Designing a nanobody against a bacterial antitoxin

The target is a bacterial antitoxin, possibly a single domain of it: MDRSEKKLLFDISTAIENIENYIGPQKVFEEYDSNAMLQDAVERNIEIIGEAVNRLLGINPDIKITNSRRIVDARNKIIHGYDTIENSQIWGIIIIHLPVLKAEVDHLLAK

The starting nanobody, numbered sequentially and not by an antibody scheme: DVQLVESGGGLVQPGGSLRLSCAASESIFRSRSLAWYRQGPGEQRELVAVIKLSGRTGYADSVKGRFTISRDNAKNMVYLLMSNLRPEDTAVYYCNRRDRDPWGQGTQVTVSS

Co-folded model of the target and the binder:
């Protein structure tokens, strides 16, 4: 695995950790949905993740990352900024998909 | 074709008020959120206020109750009304969609007696 690939994987892992820290261990949707500053911080980290995943697929198209398309798609919807993604959809990514991505990325980094 | 122009900064006494303006290109203005950031001397840039397309707003604790972010969708403008200013509010203020390149030049706010 080359240095560019490791850097992108590390950036993904770090950004996921940031989101986990921001939303806290209780993982309460209503707290997220009512807090614009929290939403902005989470959305910035999802953009980082999606960009890094997109670049990683460009370097190594065969990399073993589940649902990479869903994460890149979410980033694209956030960037455009008009009504194409709801807070509940972002929350689903945080709760369901980011833990899987974190585990896959951390596994790849451990090699 | 991504453009941001901040204005409205200046020198003000403590307790004073200023209104900052941000003219944004159509593509930036359609972002899910727009925000004001600030960077003081020797400091990291920090998020100050955010406004969503829905009109919902959020503020850093250091400015709650003193600053108000608003938007004018007809003019593609974002505003920051700053009241009861303090010396620690001295910074270059920037608007941005999500802490992303490119940034505008910013507008200097200096609070000094």
């Amino acid at each position: 695995m080359d240095r560019s690939e490791k850097k992108l994987l590390f950036d993904i892992s770090t950004a996921i950790e940031n989101i986990e820290n921001y939303i806290g261990p209780q993982k309460v949707f209503e707290e997220y949905d009512s807090n614009a500053m929290l939403q902005d911080a989470v959305e910035r980290n999802i953009e980082i993740i999606g960009e890094a995943v997109n670049r990683l697929l460009g370097i190594n198209p065969d990399i073993k990352i589940t649902n990479s398309r869903r994460i890149v798609d979410a980033r694209n919807k956030i960037i455009h900024g008009y009504d194409t993604i709801e807070n509940s959809q972002i929350w689903g990514i945080i709760i369901i998909h980011l833990p899987v991505l974190k585990a896959e990325v951390d596994h790849l980094l451990a090699k | 074709d991504v453009q941001l122009v901040e204005s409205g900064g200046g020198l003000v006494q403590p307790g004073g008020s200023l209104r900052l303006s941000c003219a944004a290109s159509e593509s930036i203005f359609r972002s899910r959120s727009l925000a004001w950031y600030r960077q003081g001397p020797g400091e990291q840039r920090e998020l100050v206020a955010v406004i969503k397309l829905s009109g919902r707003t959020g503020y850093a604790d250091s400015v709650k109750g003193r600053f108000t972010i608003s938007r004018d969708n007809a003019k593609n403008m974002v505003y920051l009304l700053m009241s009861n200013l303090r010396p620690e509010d001295t910074a270059v203020y920037y608007c941005n969609r999500r802490d992303r390149d490119p940034w505008g030049q910013g507008t200097q706010v200096t609070v000094s007696s």

All structures and binding effects here are computed, not measured, and may be mistaken.

Briefly, what does the binder mutation R97Y do to binding?

Prediction: It impairs binding. Tyrosine replaces a positively charged side chain in CDR3 with a neutral aromatic one. Neither version can be placed reliably on the target, so contacts cannot explain the drop. The starting design remains the baseline.

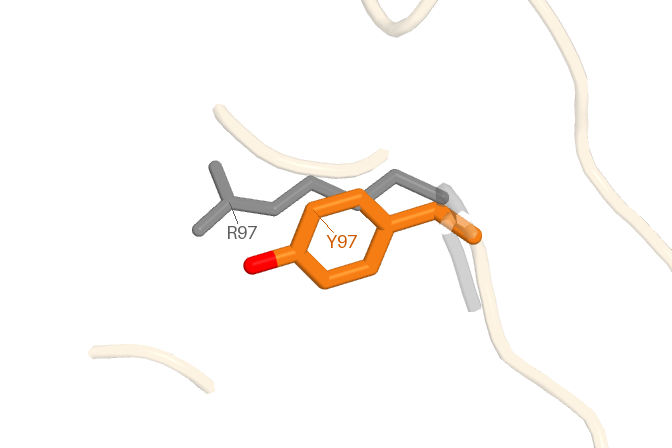
R97Y, with the old side chain gray and the new one orange; target residues, blue in close-ups, are too distant to appear here. The close-ups each come from a single predicted structure, whose polar contacts are dashed; the text follows the consensus of the predictions, so the two can differ.

What verdict would you give K52R for binding the target?

Prediction: Highly favourable; binding goes up sharply. The nanobody now settles into a defined position, with Arg52 in CDR2 resting against target Ala36, hydrogen bonding to Gln39 and forming a salt bridge with Glu43. Lysine is also positive, so the gain probably comes from arginine's longer reach and its broad guanidinium group, which can engage several polar partners at once. This candidate becomes the baseline.

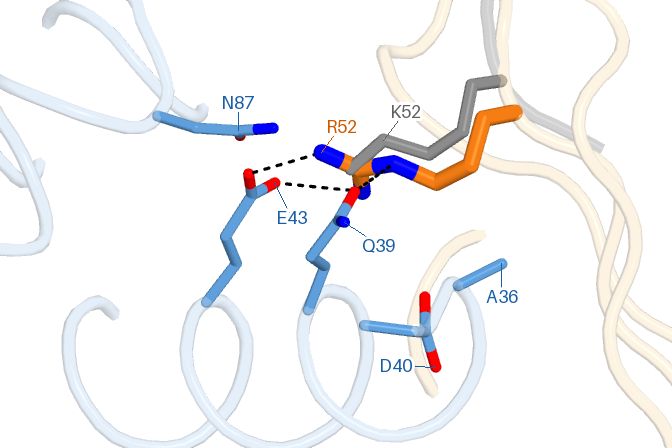
K52R with target Ala36, Gln39, Asp40, Glu43 and Asn87.

Is the candidate with R56S and G58F worse at binding than the baseline?

Prediction: Yes, far worse. In the baseline's CDR2, Arg56 lies against target Ser34 and Ala36, while the binder's Gly58 just grazes target Ala36 and Met37. After the mutations, no reliable binding arrangement emerges. A phenyl ring may not fit where glycine sits, but either change could be responsible.

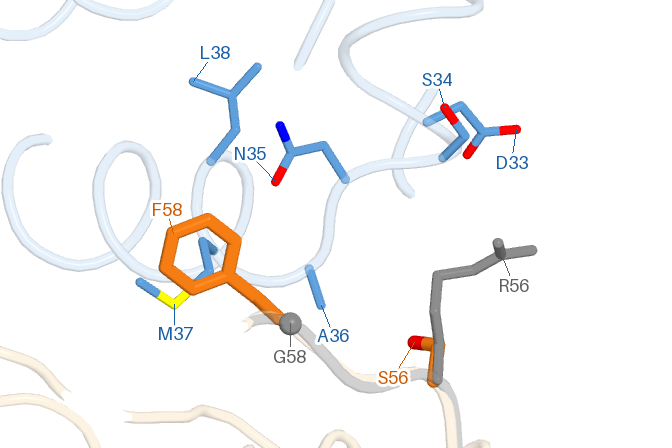
R56S and G58F laid onto the baseline's pose, beside target residues Asp33 through Leu38.

Do L53R and R98V together weaken or strengthen the association with the target?

Prediction: They weaken it greatly. Leu53 in CDR2 normally touches target Tyr82. Arg98 in CDR3 lies along target Glu43, Arg44 and Glu47, forming salt bridges with the glutamates. The candidate has no convincing fit to the target. Short, branched valine may be unable to span that surface, though the new arginine could also be at fault.

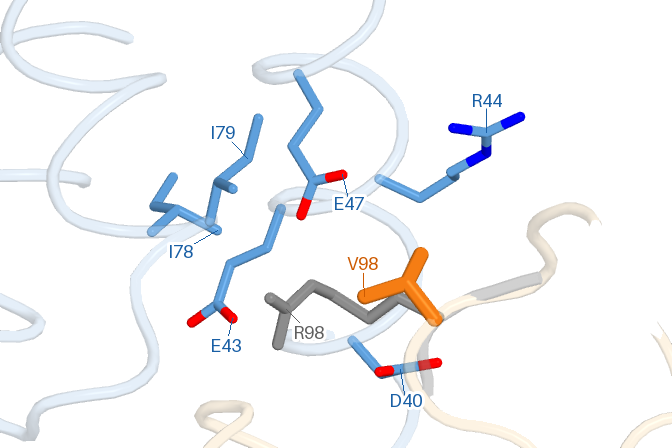
R98V with target Glu43, Arg44, Glu47 and Ile78.

Assuming the D99F candidate were built, would it beat the baseline?

Prediction: Probably not; it would fall short. Asp99 in CDR3 leans on target Arg44, whereas phenylalanine here makes a backbone hydrogen bond to it instead. A small acidic side chain plausibly suits this positive neighbour better than a bulky ring.

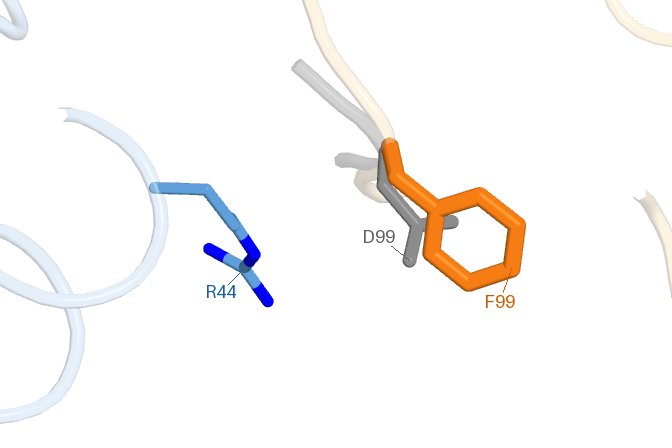
D99F beside target Arg44.

Is a candidate with R32Y and G58S expected to keep, gain or lose binding?

Prediction: It is likely to lose a great deal. Arg32 in CDR1 nestles against target Glu43, Ile78 and Ile85, with a salt bridge to Glu43 and a hydrogen bond to the Ile85 backbone. With this arginine and the binder's lightly touching Gly58 both replaced, the nanobody's placement becomes uncertain. Losing the arginine's network is a plausible cause, but this pair does not separate the effects.

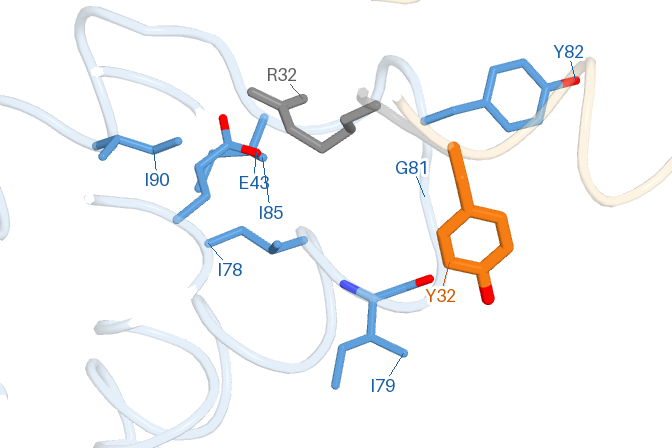
R32Y laid onto the baseline's pose, with target Glu43, Ile78, Tyr82 and Ile85.

In short, how do V50M and D99E affect binding?

Prediction: They impair it severely. Val50 in CDR2 fits against Ala36, Met37 and Asp40 on a target helix, and binder Asp99 meets target Arg44. Both mutations keep the general chemistry but lengthen the side chain, and the complex is no longer well defined. One or both sites may lack room for the extra length.

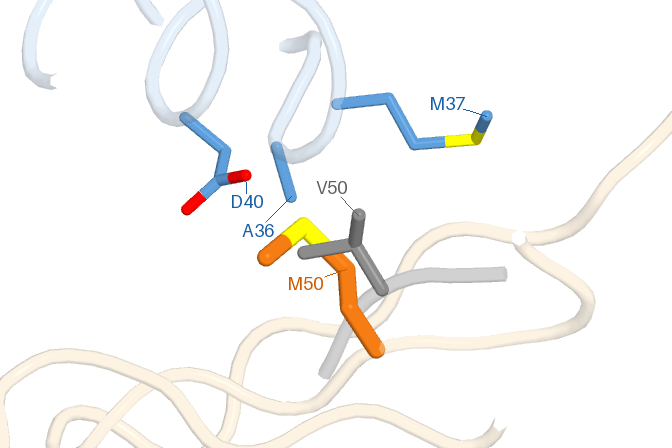
V50M with target Ala36, Met37 and Asp40.

How would you judge S31I for binding the target?

Prediction: Neutral; binding is about flat. Neither serine nor isoleucine at this CDR1 position keeps a lasting contact with the target. Binder Arg32 loses its packing against target Glu43, and binder Arg100 its contact with target Ile79, at little apparent cost. The baseline keeps Ser31.

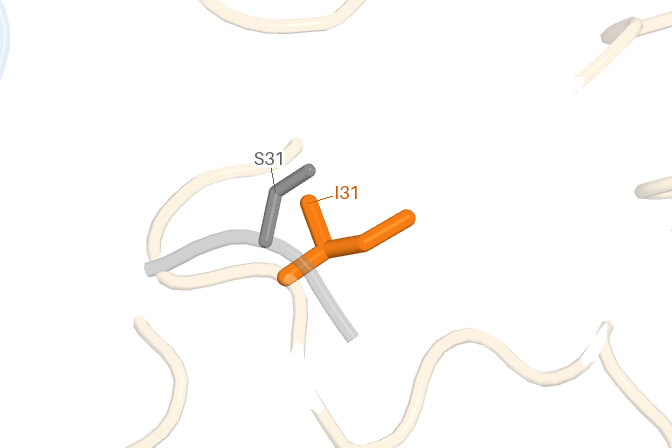
S31I, with no target residue near enough to draw.

Does the L53I candidate bind less well than the baseline?

Prediction: No, they are comparable. Leucine and isoleucine at this CDR2 position both rest on target Tyr82, which seems indifferent to where the hydrophobic side chain branches. The mutation is not carried forward.

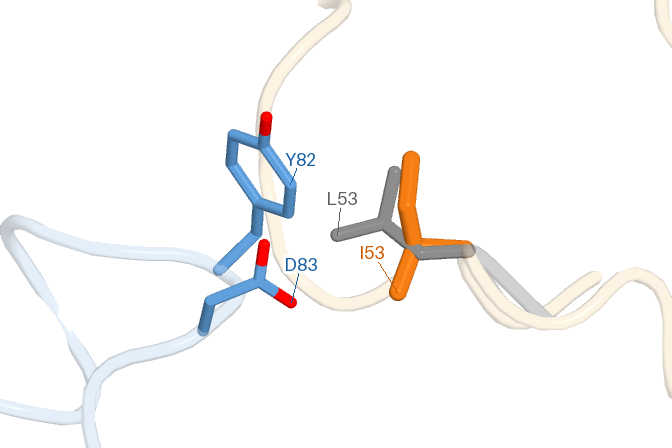
L53I with target Tyr82 and Asp83.

Does combining R56L with R100L weaken or strengthen the association?

Prediction: It strengthens it. In CDR2, Leu56 keeps the arginine's contacts with target Ser34 and Ala36 and adds Asn35. In CDR3, Leu100 gives up a salt bridge to target Glu47 and contact with Ile79, and only brushes Glu47. Meanwhile, binder Arg52 gains a salt bridge to target Asp40, and binder Arg32 stops packing against target Ile85. Shedding positive charge from these arginine-rich loops may help, but neither mutation can be credited alone. Both enter the baseline.

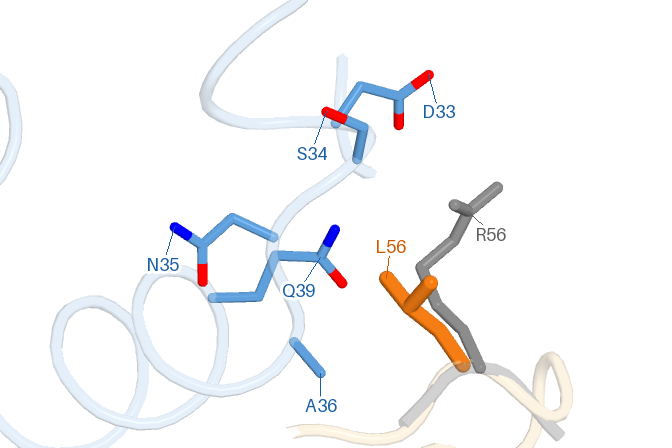
R56L with target Ser34, Asn35 and Ala36.

If R52N were made, would it outperform this baseline?

Prediction: Probably not; it would bind less well. Binder Arg52 touches target Ala36, hydrogen bonds to Gln39 and pairs with Asp40 and Glu43. Asparagine scarcely reaches Gln39, and binder Leu56 also loses target Asn35. New contacts from CDR1 and CDR3 do not make up the difference. Together with the earlier lysine, this suggests that the site favours arginine's reach and shape as well as its charge.

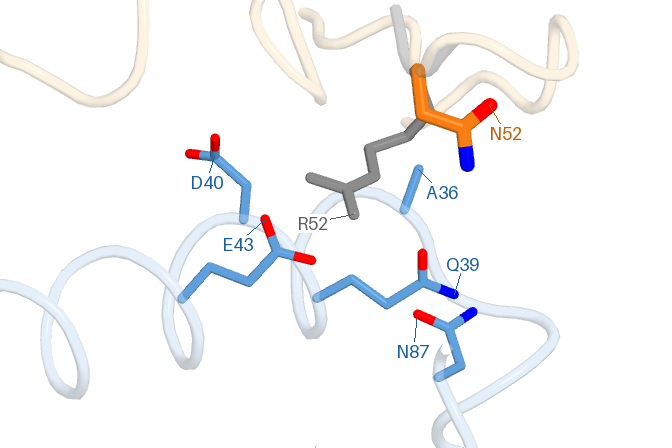
R52N with target Ala36, Gln39, Asp40 and Glu43.

Should we expect R32Y on its own to keep, gain or lose binding?

Prediction: A large loss is likely. Tyrosine in CDR1 lies against target Ile79, His80 and Gly81 and hydrogen bonds to the Ile79 backbone, but arginine's links to Glu43, Ile78 and the Ile85 backbone are gone. Binder Ser33 also loses its hydrogen bond to target Asp40. This mutation is thus damaging by itself, probably because a neutral ring cannot replace the charge pairing.

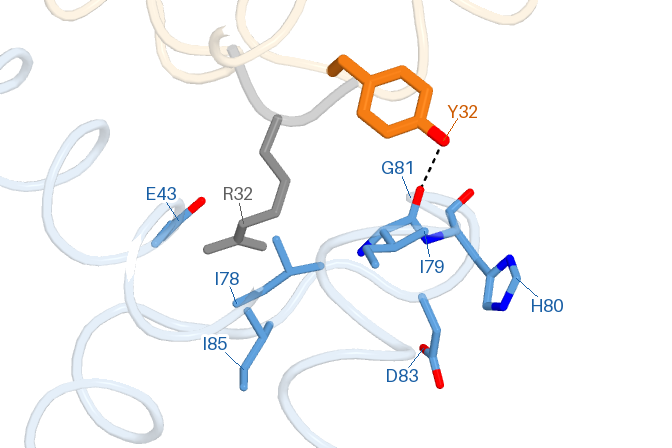
R32Y with target Glu43, Ile78, Ile79, His80, Gly81 and Ile85.

Briefly, what does L56G mean for binding?

Prediction: Essentially no effect. Binder Leu56 covers target Ser34, Asn35 and Ala36, whereas glycine hardly meets Ala36, and the salt bridge from binder Arg52 to target Asp40 disappears. These contacts appear dispensable, so the earlier paired gain may owe more to removing one or both arginines than to leucine at this position. The baseline keeps Leu56.

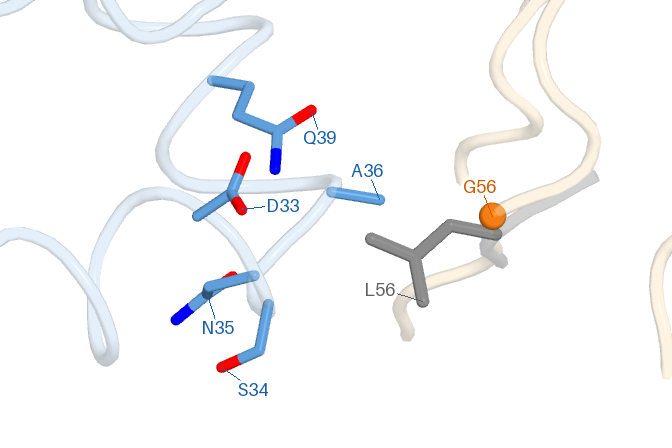
L56G with target Ser34, Asn35 and Ala36.

What is the verdict on R98K?

Prediction: Neutral; binding holds roughly level. Lysine in CDR3 preserves arginine's salt bridges to target Glu43 and Glu47 and also lies against Glu47. Unlike binder position 52, this site seems to have no special need for a guanidinium group. The baseline is unchanged.

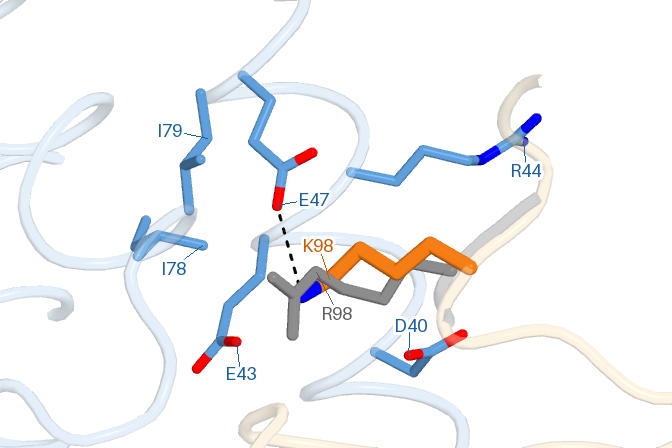
R98K with target Glu43, Arg44, Glu47 and Ile78.

Is L53I, tried on the present baseline, any worse at binding?

Prediction: No, the two are again comparable. Binder Leu53 has no persistent partner in this setting, and isoleucine only skims target Asp83. Binder Arg32 regains its packing against target Ile85 without a clear benefit. Leucine stays.

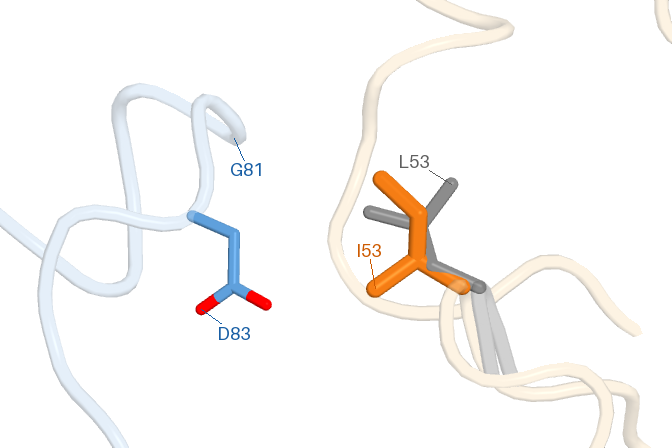
L53I with target Gly81 and Asp83.

Do S33V and L53F together loosen or tighten the binder's hold?

Prediction: They loosen it. Ser33 in CDR1 hydrogen bonds to target Asp40, while valine has no hydroxyl and makes only glancing contact. Binder Arg52 loses its salt bridge to that same aspartate. There are gains too: binder Phe53 settles on target Tyr82, binder Arg30 forms a backbone-to-backbone hydrogen bond with that tyrosine, and binder Arg32 adds contacts with target Ile85 and Asn87. The lost polar bonds may outweigh these, though neither mutation is tested alone.

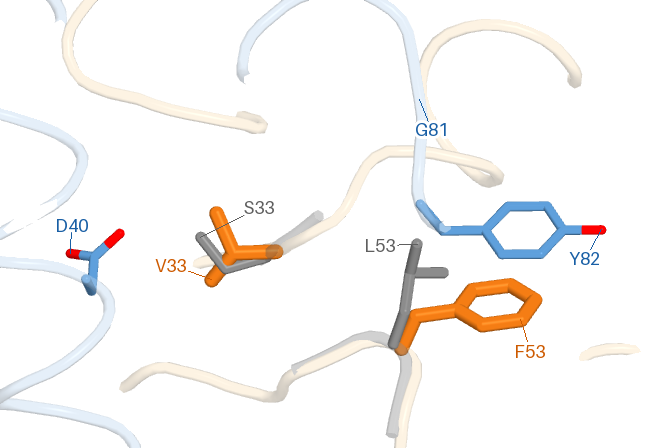
S33V and L53F with target Asp40, Gly81 and Tyr82.

Would an R32W candidate, once built, bind better than the baseline?

Prediction: Probably not; it would fall far short. Tryptophan in CDR1 merely grazes target Ile79, forfeiting arginine's salt bridge to Glu43 and hydrogen bond to the Ile85 backbone. As with tyrosine, binder Ser33 lets go of target Asp40. A new salt bridge from binder Arg97 to target Glu47 does not compensate. Aromatic bulk appears a poor substitute for a flexible, positive side chain here.

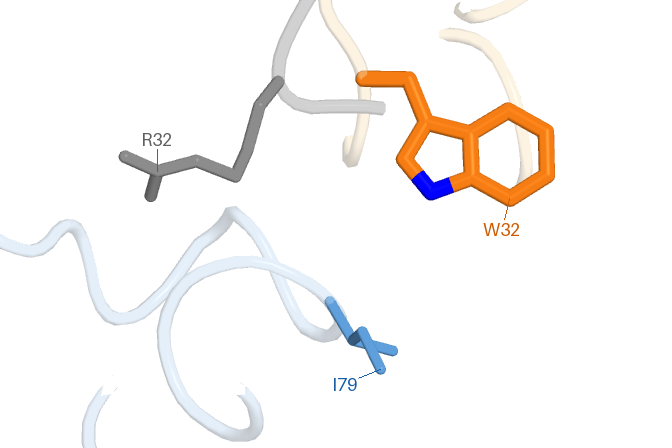
R32W near target Ile79, with the baseline binder laid onto the candidate's pose.

Is R98M expected to keep, gain or lose binding?

Prediction: It is likely to gain binding. Methionine in CDR3 trades the salt bridges to target Glu43 and Glu47 for packing against Glu43 and Ile78. Binder Arg32 recovers its packing against target Ile85, while binder Arg52 loses its salt bridge to target Asp40. Arginine, lysine and methionine are all long and flexible, so reach may matter more than charge, with methionine better suited to the hydrophobic target Ile78. The mutation is kept.

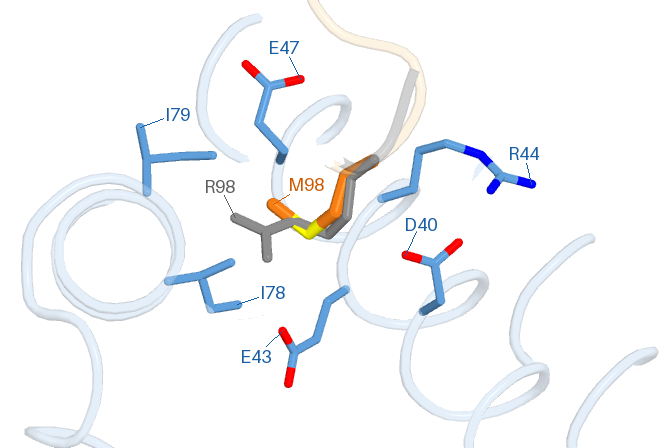
R98M with target Glu43, Glu47, Ile78 and Ile79.

The best design overall carries K52R, R56L, R98M and R100L. Its interface is modelled with confidence, and it is predicted to bind far better than the starting nanobody.

Its sequence is: DVQLVESGGGLVQPGGSLRLSCAASESIFRSRSLAWYRQGPGEQRELVAVIRLSGLTGYADSVKGRFTISRDNAKNMVYLLMSNLRPEDTAVYYCNRMDLDPWGQGTQVTVSS

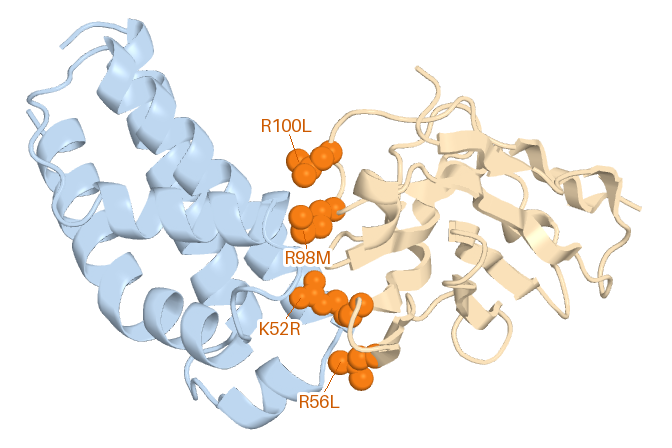
The final complex, with the target pale blue, the binder pale orange and the side chains that differ from the start as orange spheres.

What does this target want from a binder?

The predictions favour arginines at binder positions 32 and 52, both pairing with target Glu43. The first also reaches target Ile78 and the Ile85 backbone, and the second target Ala36 and Gln39. Binder Ser33 supplies a hydroxyl for target Asp40, and binder Asp99 a small acidic neighbour for target Arg44.

Around this polar centre, the favoured design is hydrophobic. Binder Val50 and framework Leu47 meet the target helix around Met37, and methionine at binder position 98 reaches target Ile78, doing better than a positive side chain. Replacing the binder's arginines at 56 and 100 together with leucine is also favoured, although glycine serves about equally at 56. Binder positions 31 and 53 tolerate isoleucine.

In the binder, the predictions argue against aromatic rings at 32, lysine or asparagine at 52, phenylalanine at 99 and, in the starting design at least, tyrosine at 97. Larger side chains at 50 or 58, and valine at 33 or 98, are suspect, but appear only in paired mutations. Although the target surface is acidic, positive charge is favoured at specific positions, and extra salt bridges do not guarantee stronger predicted binding.